# Editing a nanobody against an Hsp90 activator homologue

Our target is the Activator of Hsp90 ATPase homologue 1/2-like C-terminal domain-containing protein from Micrococcales.

Target sequence: MSENHVARATVRIPAPAETVWDTLVDPEATWMMGARVSSTYVVGVPITFHGEWEGKPFEDHGEILEVDRPRRLHYTHYSPLSGQPDTPENYHHLTFTFEEHDGSTEVTLEQDGNGSPEEAEHATANWEQVLAALRDAVAPDAEAGSPT

Starting nanobody, numbered sequentially along the chain: DVQLVESGGGLVNPGGSLRLSCAASGRTFSDYIFGWFRQAPGKEREFVVAIDRGGITLDAVSLEGRFTISRDNAKNTVYLQINSLRPEDTAVYYCASGSGEFGFMFPVPSGYLYWGQGTLVTVSS

In silico complex, binder last:
């Protein structure tokens, strides 16, 4: 049973929203915890997350639901390694929003489908790490340790 | 909310075997994936083996298949069978549970929400 506890993580990146977007969707980037993300980013097409751990491949997948560059990206995510059936109720919805202010961009990630408040908090902490990696990929020489 | 308690650690001779247990308390044992990690003195915590809800496992190749995870949903217990023990296997062994939401986090500590306090395995040298 999937309950609607939402994880929400935010980071500020000192770059225009278009630059942040282009870094996020770059097929050569591995800022998402080492996974390679592949999609053509057209509503209705697949998005895949793949890689290898000690010679053993993994591939998660989902579907692109909204693309409003550079403001909003919405897609779903399912992992076969979860051991859950590949049915809609076992997918998470992930929504990135990008709000630009004075040449900097606030990126917010929301993930639904967390089964408890503790799981949502855990997902939030993980996404904060991912968003920090995105910031470092966009602006590697920005003031470290000054998250604003 | 899940609480995990490891047991079965101790002193063993090289070449021996040991079975660790991880008792989970909480209502949704079957809804979680489980993993075993270990931490030797002065080293980072490292992945040993994990098991998904359906019994599919992933093990660290560097451990040469000597570590086997299993789960018994009826007893809310996860096991780690360690064979052909070597002095470099000396470590604190941790049981962990998580939701398994991303495949790439399966062998990574941050993919796991709940952690036991660990059980020490010492292999004499």
């Amino acid at each position: 049973m999937s309950e609607n506890h939402v994880a929400r993580a935010t980071v500020r990146i000192p770059a225009p929203a278009e630059t942040v977007w282009d870094t996020l969707v770059d097929p050569e980037a591995t800022w998402m915890m080492g996974a390679r993300v592949s999609s053509t980013y057209v509503v209705g097409v697949p998005i895949t997350f793949h890689g290898e751990w000690e010679g053993k491949p993994f591939e998660d997948h989902g579907e692109i639901l909204e693309v409003d560059r550079p403001r909003r990206l919405h897609y779903t995510h399912y992992s076969p390694l979860s051991g859950q059936p590949d049915t809609p109720e076992n997918y998470h919805h992930l929504t990135f929003t990008f709000e630009e202010h004075d040449g900097s961009t606030e990126v917010t990630l929301e993930q639904d489908g967390n089964g408890s408040p503790e799981e949502a908090e855990h997902a939030t902490a993980n996404w904060e790490q991912v968003l920090a990696a995105l910031r470092d990929a966009v602006a590697p020489d920005a003031e470290a340790g000054s998250p604003t | 909310d899940v609480q995990l308690v490891e047991s079965g650690g101790g002193l063993v001779n090289p070449g021996g075997s040991l079975r660790l247990s991880c008792a989970a308390s909480g209502r949704t044992f079957s809804d979680y994936i489980f993993g075993w990690f270990r931490q030797a003195p002065g080293k980072e915590r490292e992945f040993v083996v994990a098991i998904d809800r359906g019994g599919i496992t992933l093990d660290a190749v560097s451990l040469e298949g000597r570590f086997t995870i299993s789960r018994d949903n009826a007893k809310n217990t996860v096991y780690l069978q360690i064979n052909s023990l070597r002095p470099e296997d000396t470590a604190v062994y941790y049981c962990a549970s998580g939701s398994g939401e991303f495949g790439f986090m399966f062998p990574v500590p941050s993919g796991y929400l709940y952690w036991g306090q660990g059980t020490l395995v010492t292999v004499s040298s």

Every structure here is predicted, and every verdict on binding is computed from those structures rather than measured.

## CDR3 and the target's helical surface

We begin in the binder's CDR3 loop, with phenylalanine in place of Leu113, which rests against target Glu118, Glu119 and His122. Provided this edit is present, the binder's hold is predicted to loosen. The ring keeps Glu119 and His122 but loses Glu118, so leucine's shape may fit better.

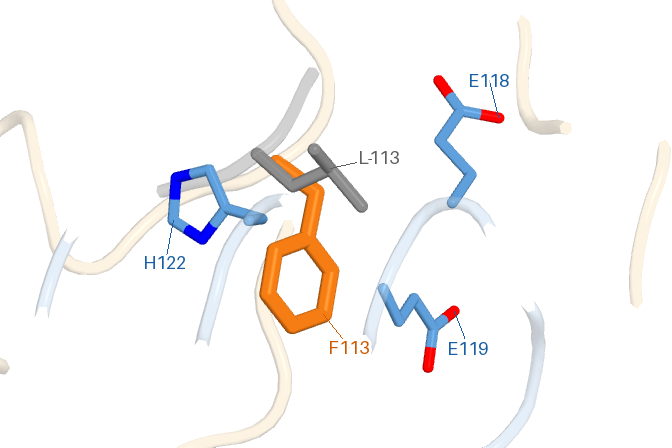
Phenylalanine (orange) in place of Leu113 (gray), beside target Glu118, Glu119 and His122 (blue). These views use one predicted model apiece and draw its polar contacts as dashes; the text follows the consensus of the predictions, so the two can differ.

Next door, we try aspartate in place of Tyr112, which only grazes target His122. The predicted effect on binding, judged against the running best, is a large reduction. No reliable pose emerges. Perhaps the tyrosine supports the loop's shape, since its slim contact explains little.

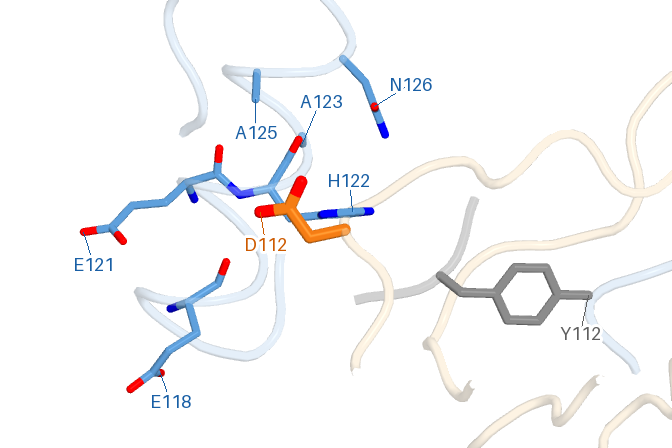
Aspartate in place of Tyr112, laid onto the earlier pose near target Glu118, Glu121 and His122.

Now consider phenylalanine in place of Met105, which touches target Met33 and Asn126. Carrying this edit, the binder is expected to attach more firmly, and it becomes the running best. The partners stay the same, though contacts shift elsewhere; a rigid ring may fill this spot better than flexible methionine.

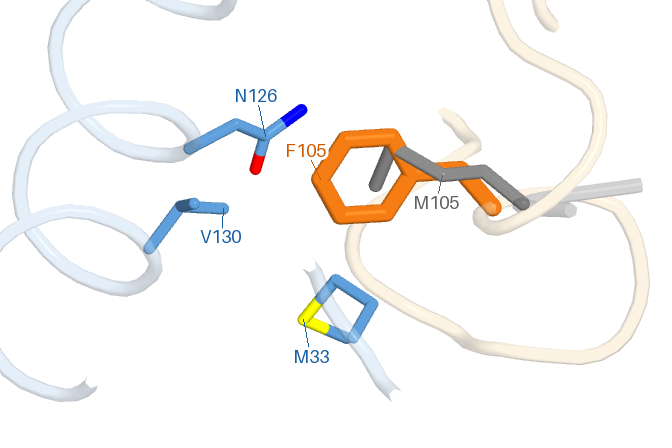
Phenylalanine in place of Met105, with target Met33, Asn126 and Val130.

Our next candidate has asparagine in place of Tyr112, whose backbone now hydrogen-bonds to target His122. Engineered into the running best, the edit sharply loosens predicted binding. Again there is no trustworthy pose. Asparagine is neutral, so the missing ring is a likelier common cause than charge.

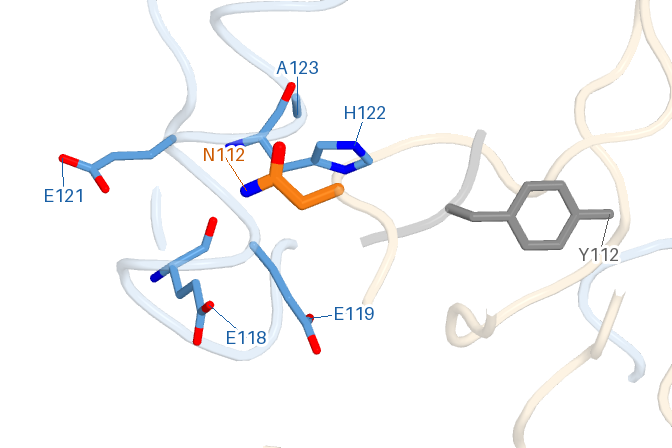
Asparagine in place of Tyr112, laid onto the earlier pose near target Glu119, Glu121 and His122.

## The middle of CDR3, around target Trp53 and Leu81

Take leucine in place of Phe106, which contacts target Trp53 and Leu81. The prediction flags this candidate as probably looser than the running best. Leucine keeps Leu81 but no longer reaches Trp53, although that loss alone need not be the cause.

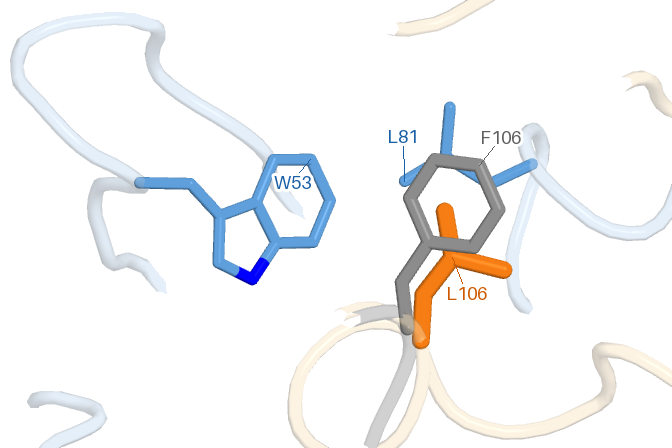
Leucine in place of Phe106, with target Trp53 and Leu81.

What about valine in place of Phe106, beside those same target residues? Provided valine is present, the modelled hold stays about the same, and we keep phenylalanine. Valine also touches only Leu81, so these contacts don't explain why it fares better than leucine.

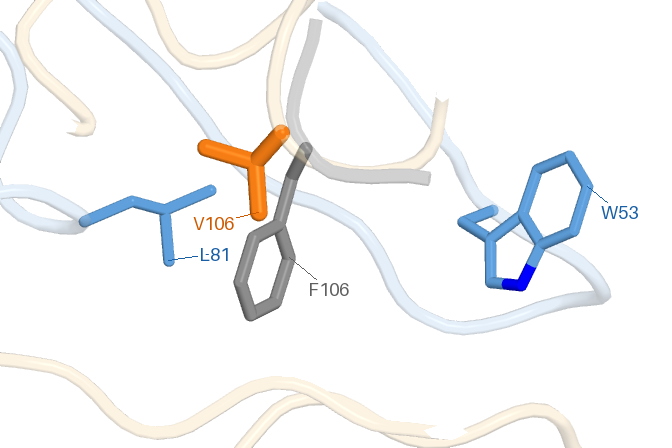
Valine in place of Phe106, with target Trp53 and Leu81.

Next comes tyrosine in place of Gly103, whose backbone hydrogen-bonds to target Trp53 and Asp60. The computed effect on binding is neutral, so the running best stands. Tyrosine keeps the Asp60 bond, spreads over target Ala35, Phe49 and Phe58, and bonds to the backbone of His50 and Gly51. Losses, including the Trp53 bond, may offset those gains.

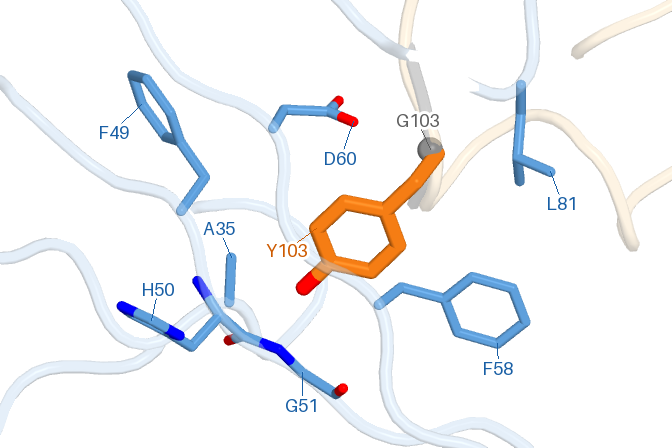
Tyrosine in place of Gly103, with target Ala35, Phe49, His50, Gly51, Phe58 and Asp60.

Here is a pair: threonine in place of Phe105, which touches target Met33 and Asn126, and leucine in place of Phe106, which touches target Trp53 and Leu81. Carrying both, the binder is predicted to attach less firmly. Threonine retains only Met33, and leucine only Leu81. Reduced packing may be responsible, but we can't isolate threonine's share.

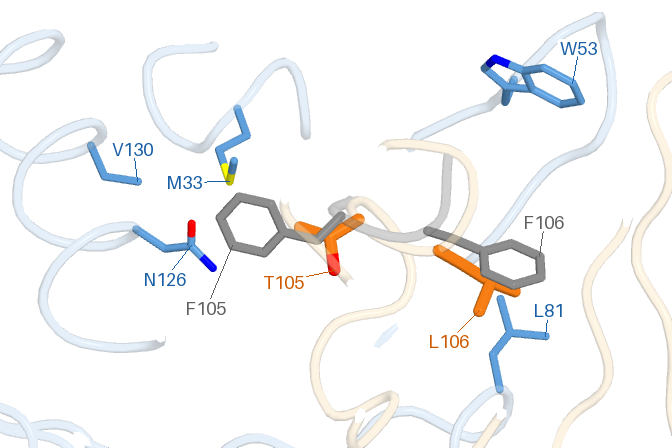
Threonine in place of Phe105 and leucine in place of Phe106, with target Met33, Trp53, Leu81 and Asn126.

Another pair puts alanine in place of Gly103, backbone-bonded to target Trp53 and Asp60, and tyrosine in place of Pro107, which lies against Trp53. Engineered into the running best, these edits tighten predicted binding, and both carry forward. Alanine keeps the Asp60 bond, loses the Trp53 bond and meets target Phe58 and Leu81, while tyrosine stays on Trp53. Either the added methyl or the aromatic pairing could be helping.

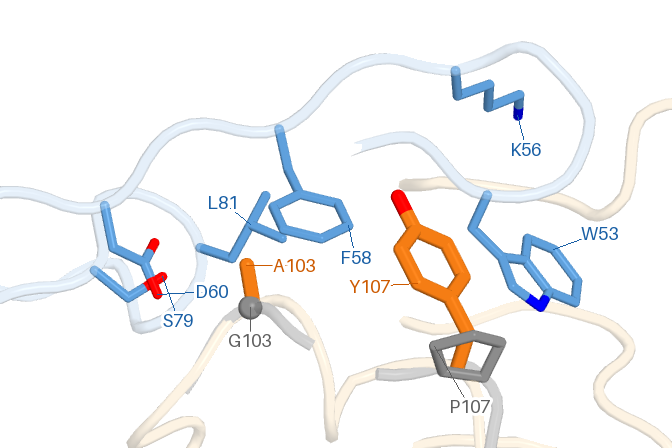
Alanine in place of Gly103 and tyrosine in place of Pro107, with target Trp53, Phe58, Asp60 and Leu81.

## The target's strands and neighbouring surfaces

Still in CDR3, we try serine in place of Glu101, which touches target His92 and bonds through its backbone to target His77. The prediction flags serine as probably tighter, giving us a new running best. Serine both touches and hydrogen-bonds to His92, suggesting that a short, neutral side chain suits this spot better than a long, charged one.

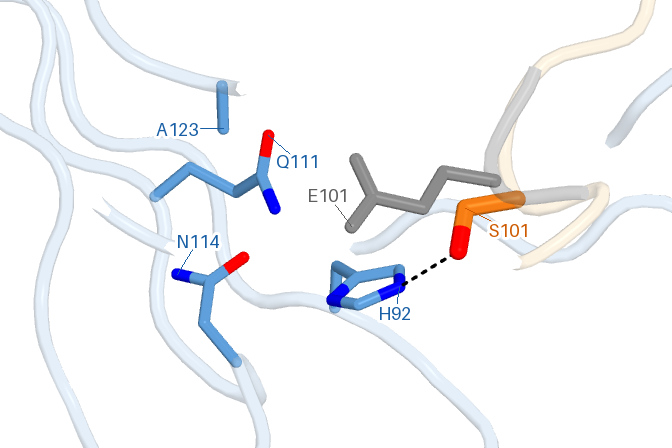
Serine in place of Glu101, with target His92 and Gln111.

Now take glycine in place of Ala103, which contacts target Phe58 and Asp60, with isoleucine in place of Phe105, which currently spans target Met33, Asn126 and Val130. Provided both are present, the hold is expected to loosen. Glycine keeps only its Asp60 bond, and isoleucine only Met33. Lost packing at either position could contribute.

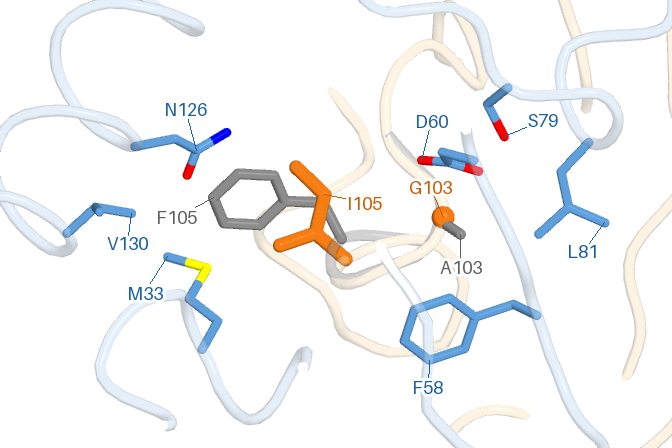
Glycine in place of Ala103 and isoleucine in place of Phe105, with target Met33, Phe58, Asp60, Asn126 and Val130.

The next candidate combines tyrosine in place of Gly54, in CDR2, with threonine in place of Phe102, in CDR3. The glycine just brushes target Gly83; the phenylalanine nestles among target His77, His92, Leu94, Gln111 and Trp127. The predicted effect on binding is a large reduction. Without a dependable pose, we can only suspect an emptied pocket, crowding by the tyrosine, or both.

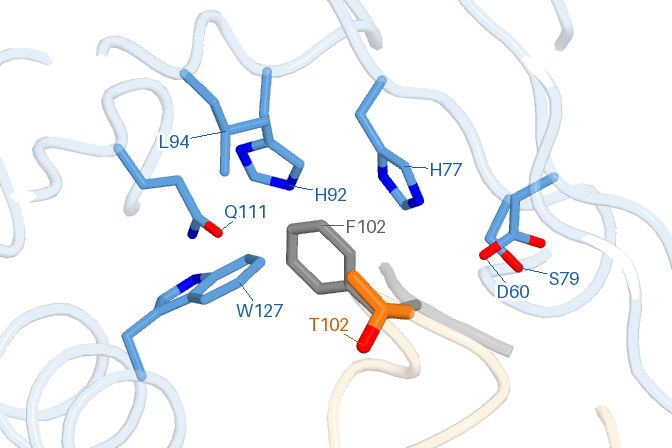
Threonine in place of Phe102, with target His77, His92, Leu94, Gln111 and Trp127.

Back at the helical surface, we put lysine in place of Leu113, which lies against target Glu118, Glu119 and His122. Carrying lysine, the binder is predicted to attach far less firmly. Lysine loses Glu119 and makes no salt bridge, despite its acidic neighbours. As with phenylalanine, the likely issue is losing leucine's particular fit.

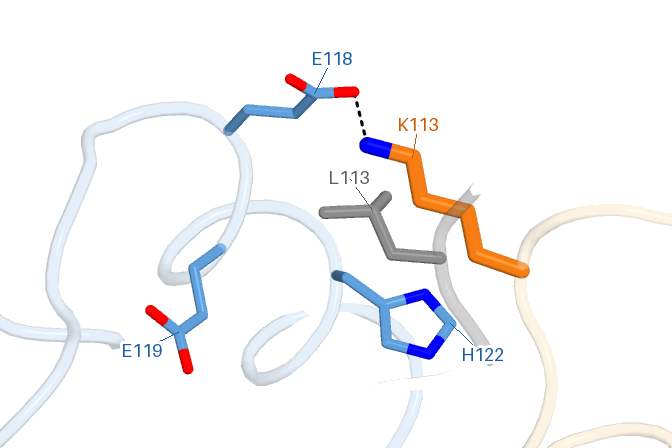
Lysine in place of Leu113, with target Glu118, Glu119 and His122.

Consider tyrosine in place of Phe102, the ring surrounded by target His77, His92, Leu94, Gln111 and Trp127. Engineered into the running best, this edit roughly preserves modelled binding, and phenylalanine stays. Tyrosine gains a hydrogen bond to Gln111 and loses Leu94, plausibly an even trade.

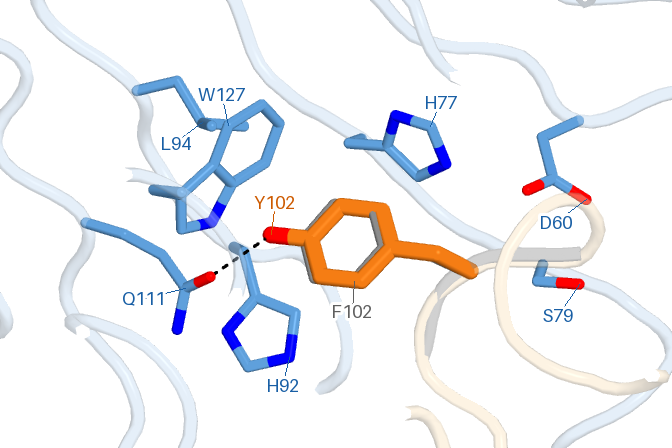
Tyrosine in place of Phe102, with target His77, His92, Leu94, Gln111 and Trp127.

## The patches at target Leu81 and Met33

We turn to aspartate in place of Phe106, which in the running best touches only target Leu81. The prediction flags this candidate as probably looser. Aspartate hardly reaches Leu81, and its charge is presumably a poor match for that nonpolar side chain.

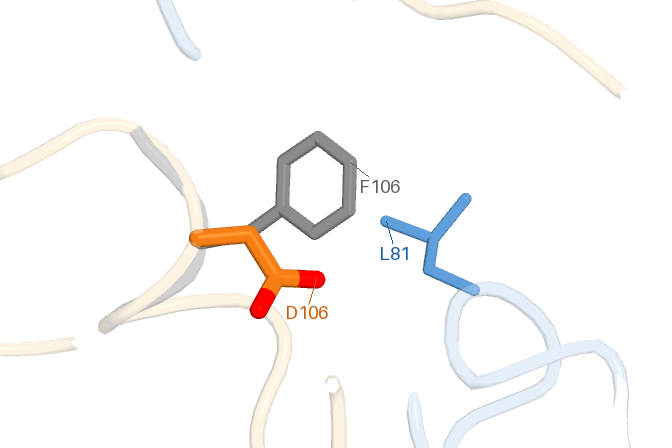
Aspartate in place of Phe106, with target Leu81.

Now we try, on its own, isoleucine in place of Phe105, the partner of target Met33, Asn126 and Val130. Provided this edit is present, the predicted hold loosens greatly. Only Met33 remains in contact, suggesting that a shorter, branched side chain cannot span the patch. The contacts don't clearly explain why the drop is milder when glycine occupies binder position 103.

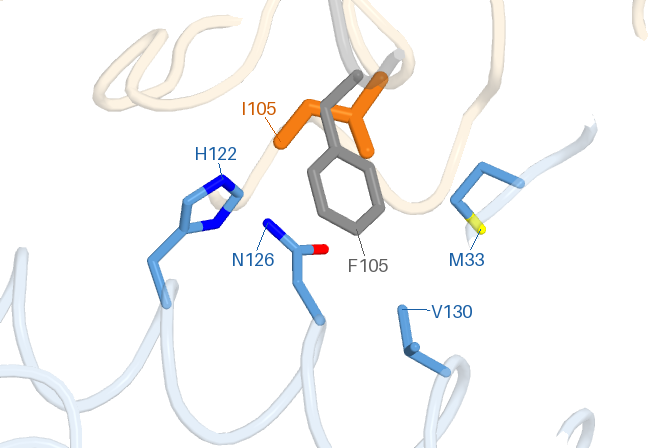
Isoleucine in place of Phe105, with target Met33, Asn126 and Val130.

## The whole interface

Our best design overall carries Ser101, Ala103, Phe105 and Tyr107, and is predicted to bind far better than the starting nanobody.

Final sequence: DVQLVESGGGLVNPGGSLRLSCAASGRTFSDYIFGWFRQAPGKEREFVVAIDRGGITLDAVSLEGRFTISRDNAKNTVYLQINSLRPEDTAVYYCASGSGSFAFFFYVPSGYLYWGQGTLVTVSS

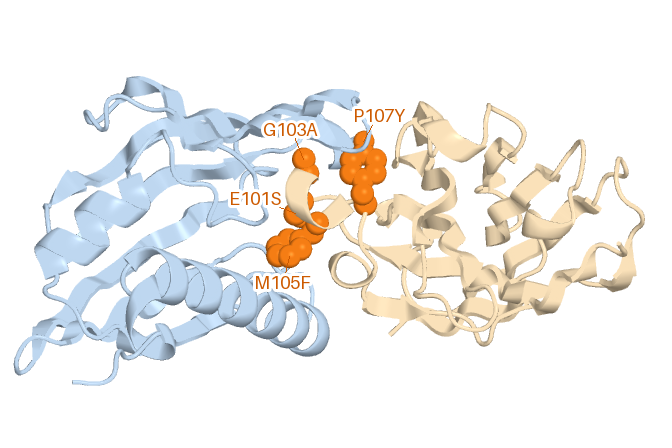
The final complex, with the target pale blue, the binder pale orange and the changed side chains as orange spheres.

So what does this target want? The predictions favor a CDR3 rich in aromatic rings: phenylalanine or tyrosine at 102, among target His77, His92 and Trp127, and phenylalanine at 105, across target Met33, Asn126 and Val130. They favor a small, polar serine at 101 beside target His92 and, as a pair, alanine at 103 by target Phe58 with tyrosine at 107 on target Trp53. At binder position 106, facing target Leu81, phenylalanine and valine both serve.

Some modelled contacts go untested: binder Phe104 sits on target Met32 and Met33, binder Arg53 bonds to the backbone of target Ser82, and binder Asp59 forms a salt bridge with target Lys56.

On the binder, the predictions favor keeping Tyr112 and Leu113, and avoiding small polar residues at 112, phenylalanine or lysine at 113, isoleucine at 105, and leucine or aspartate at 106.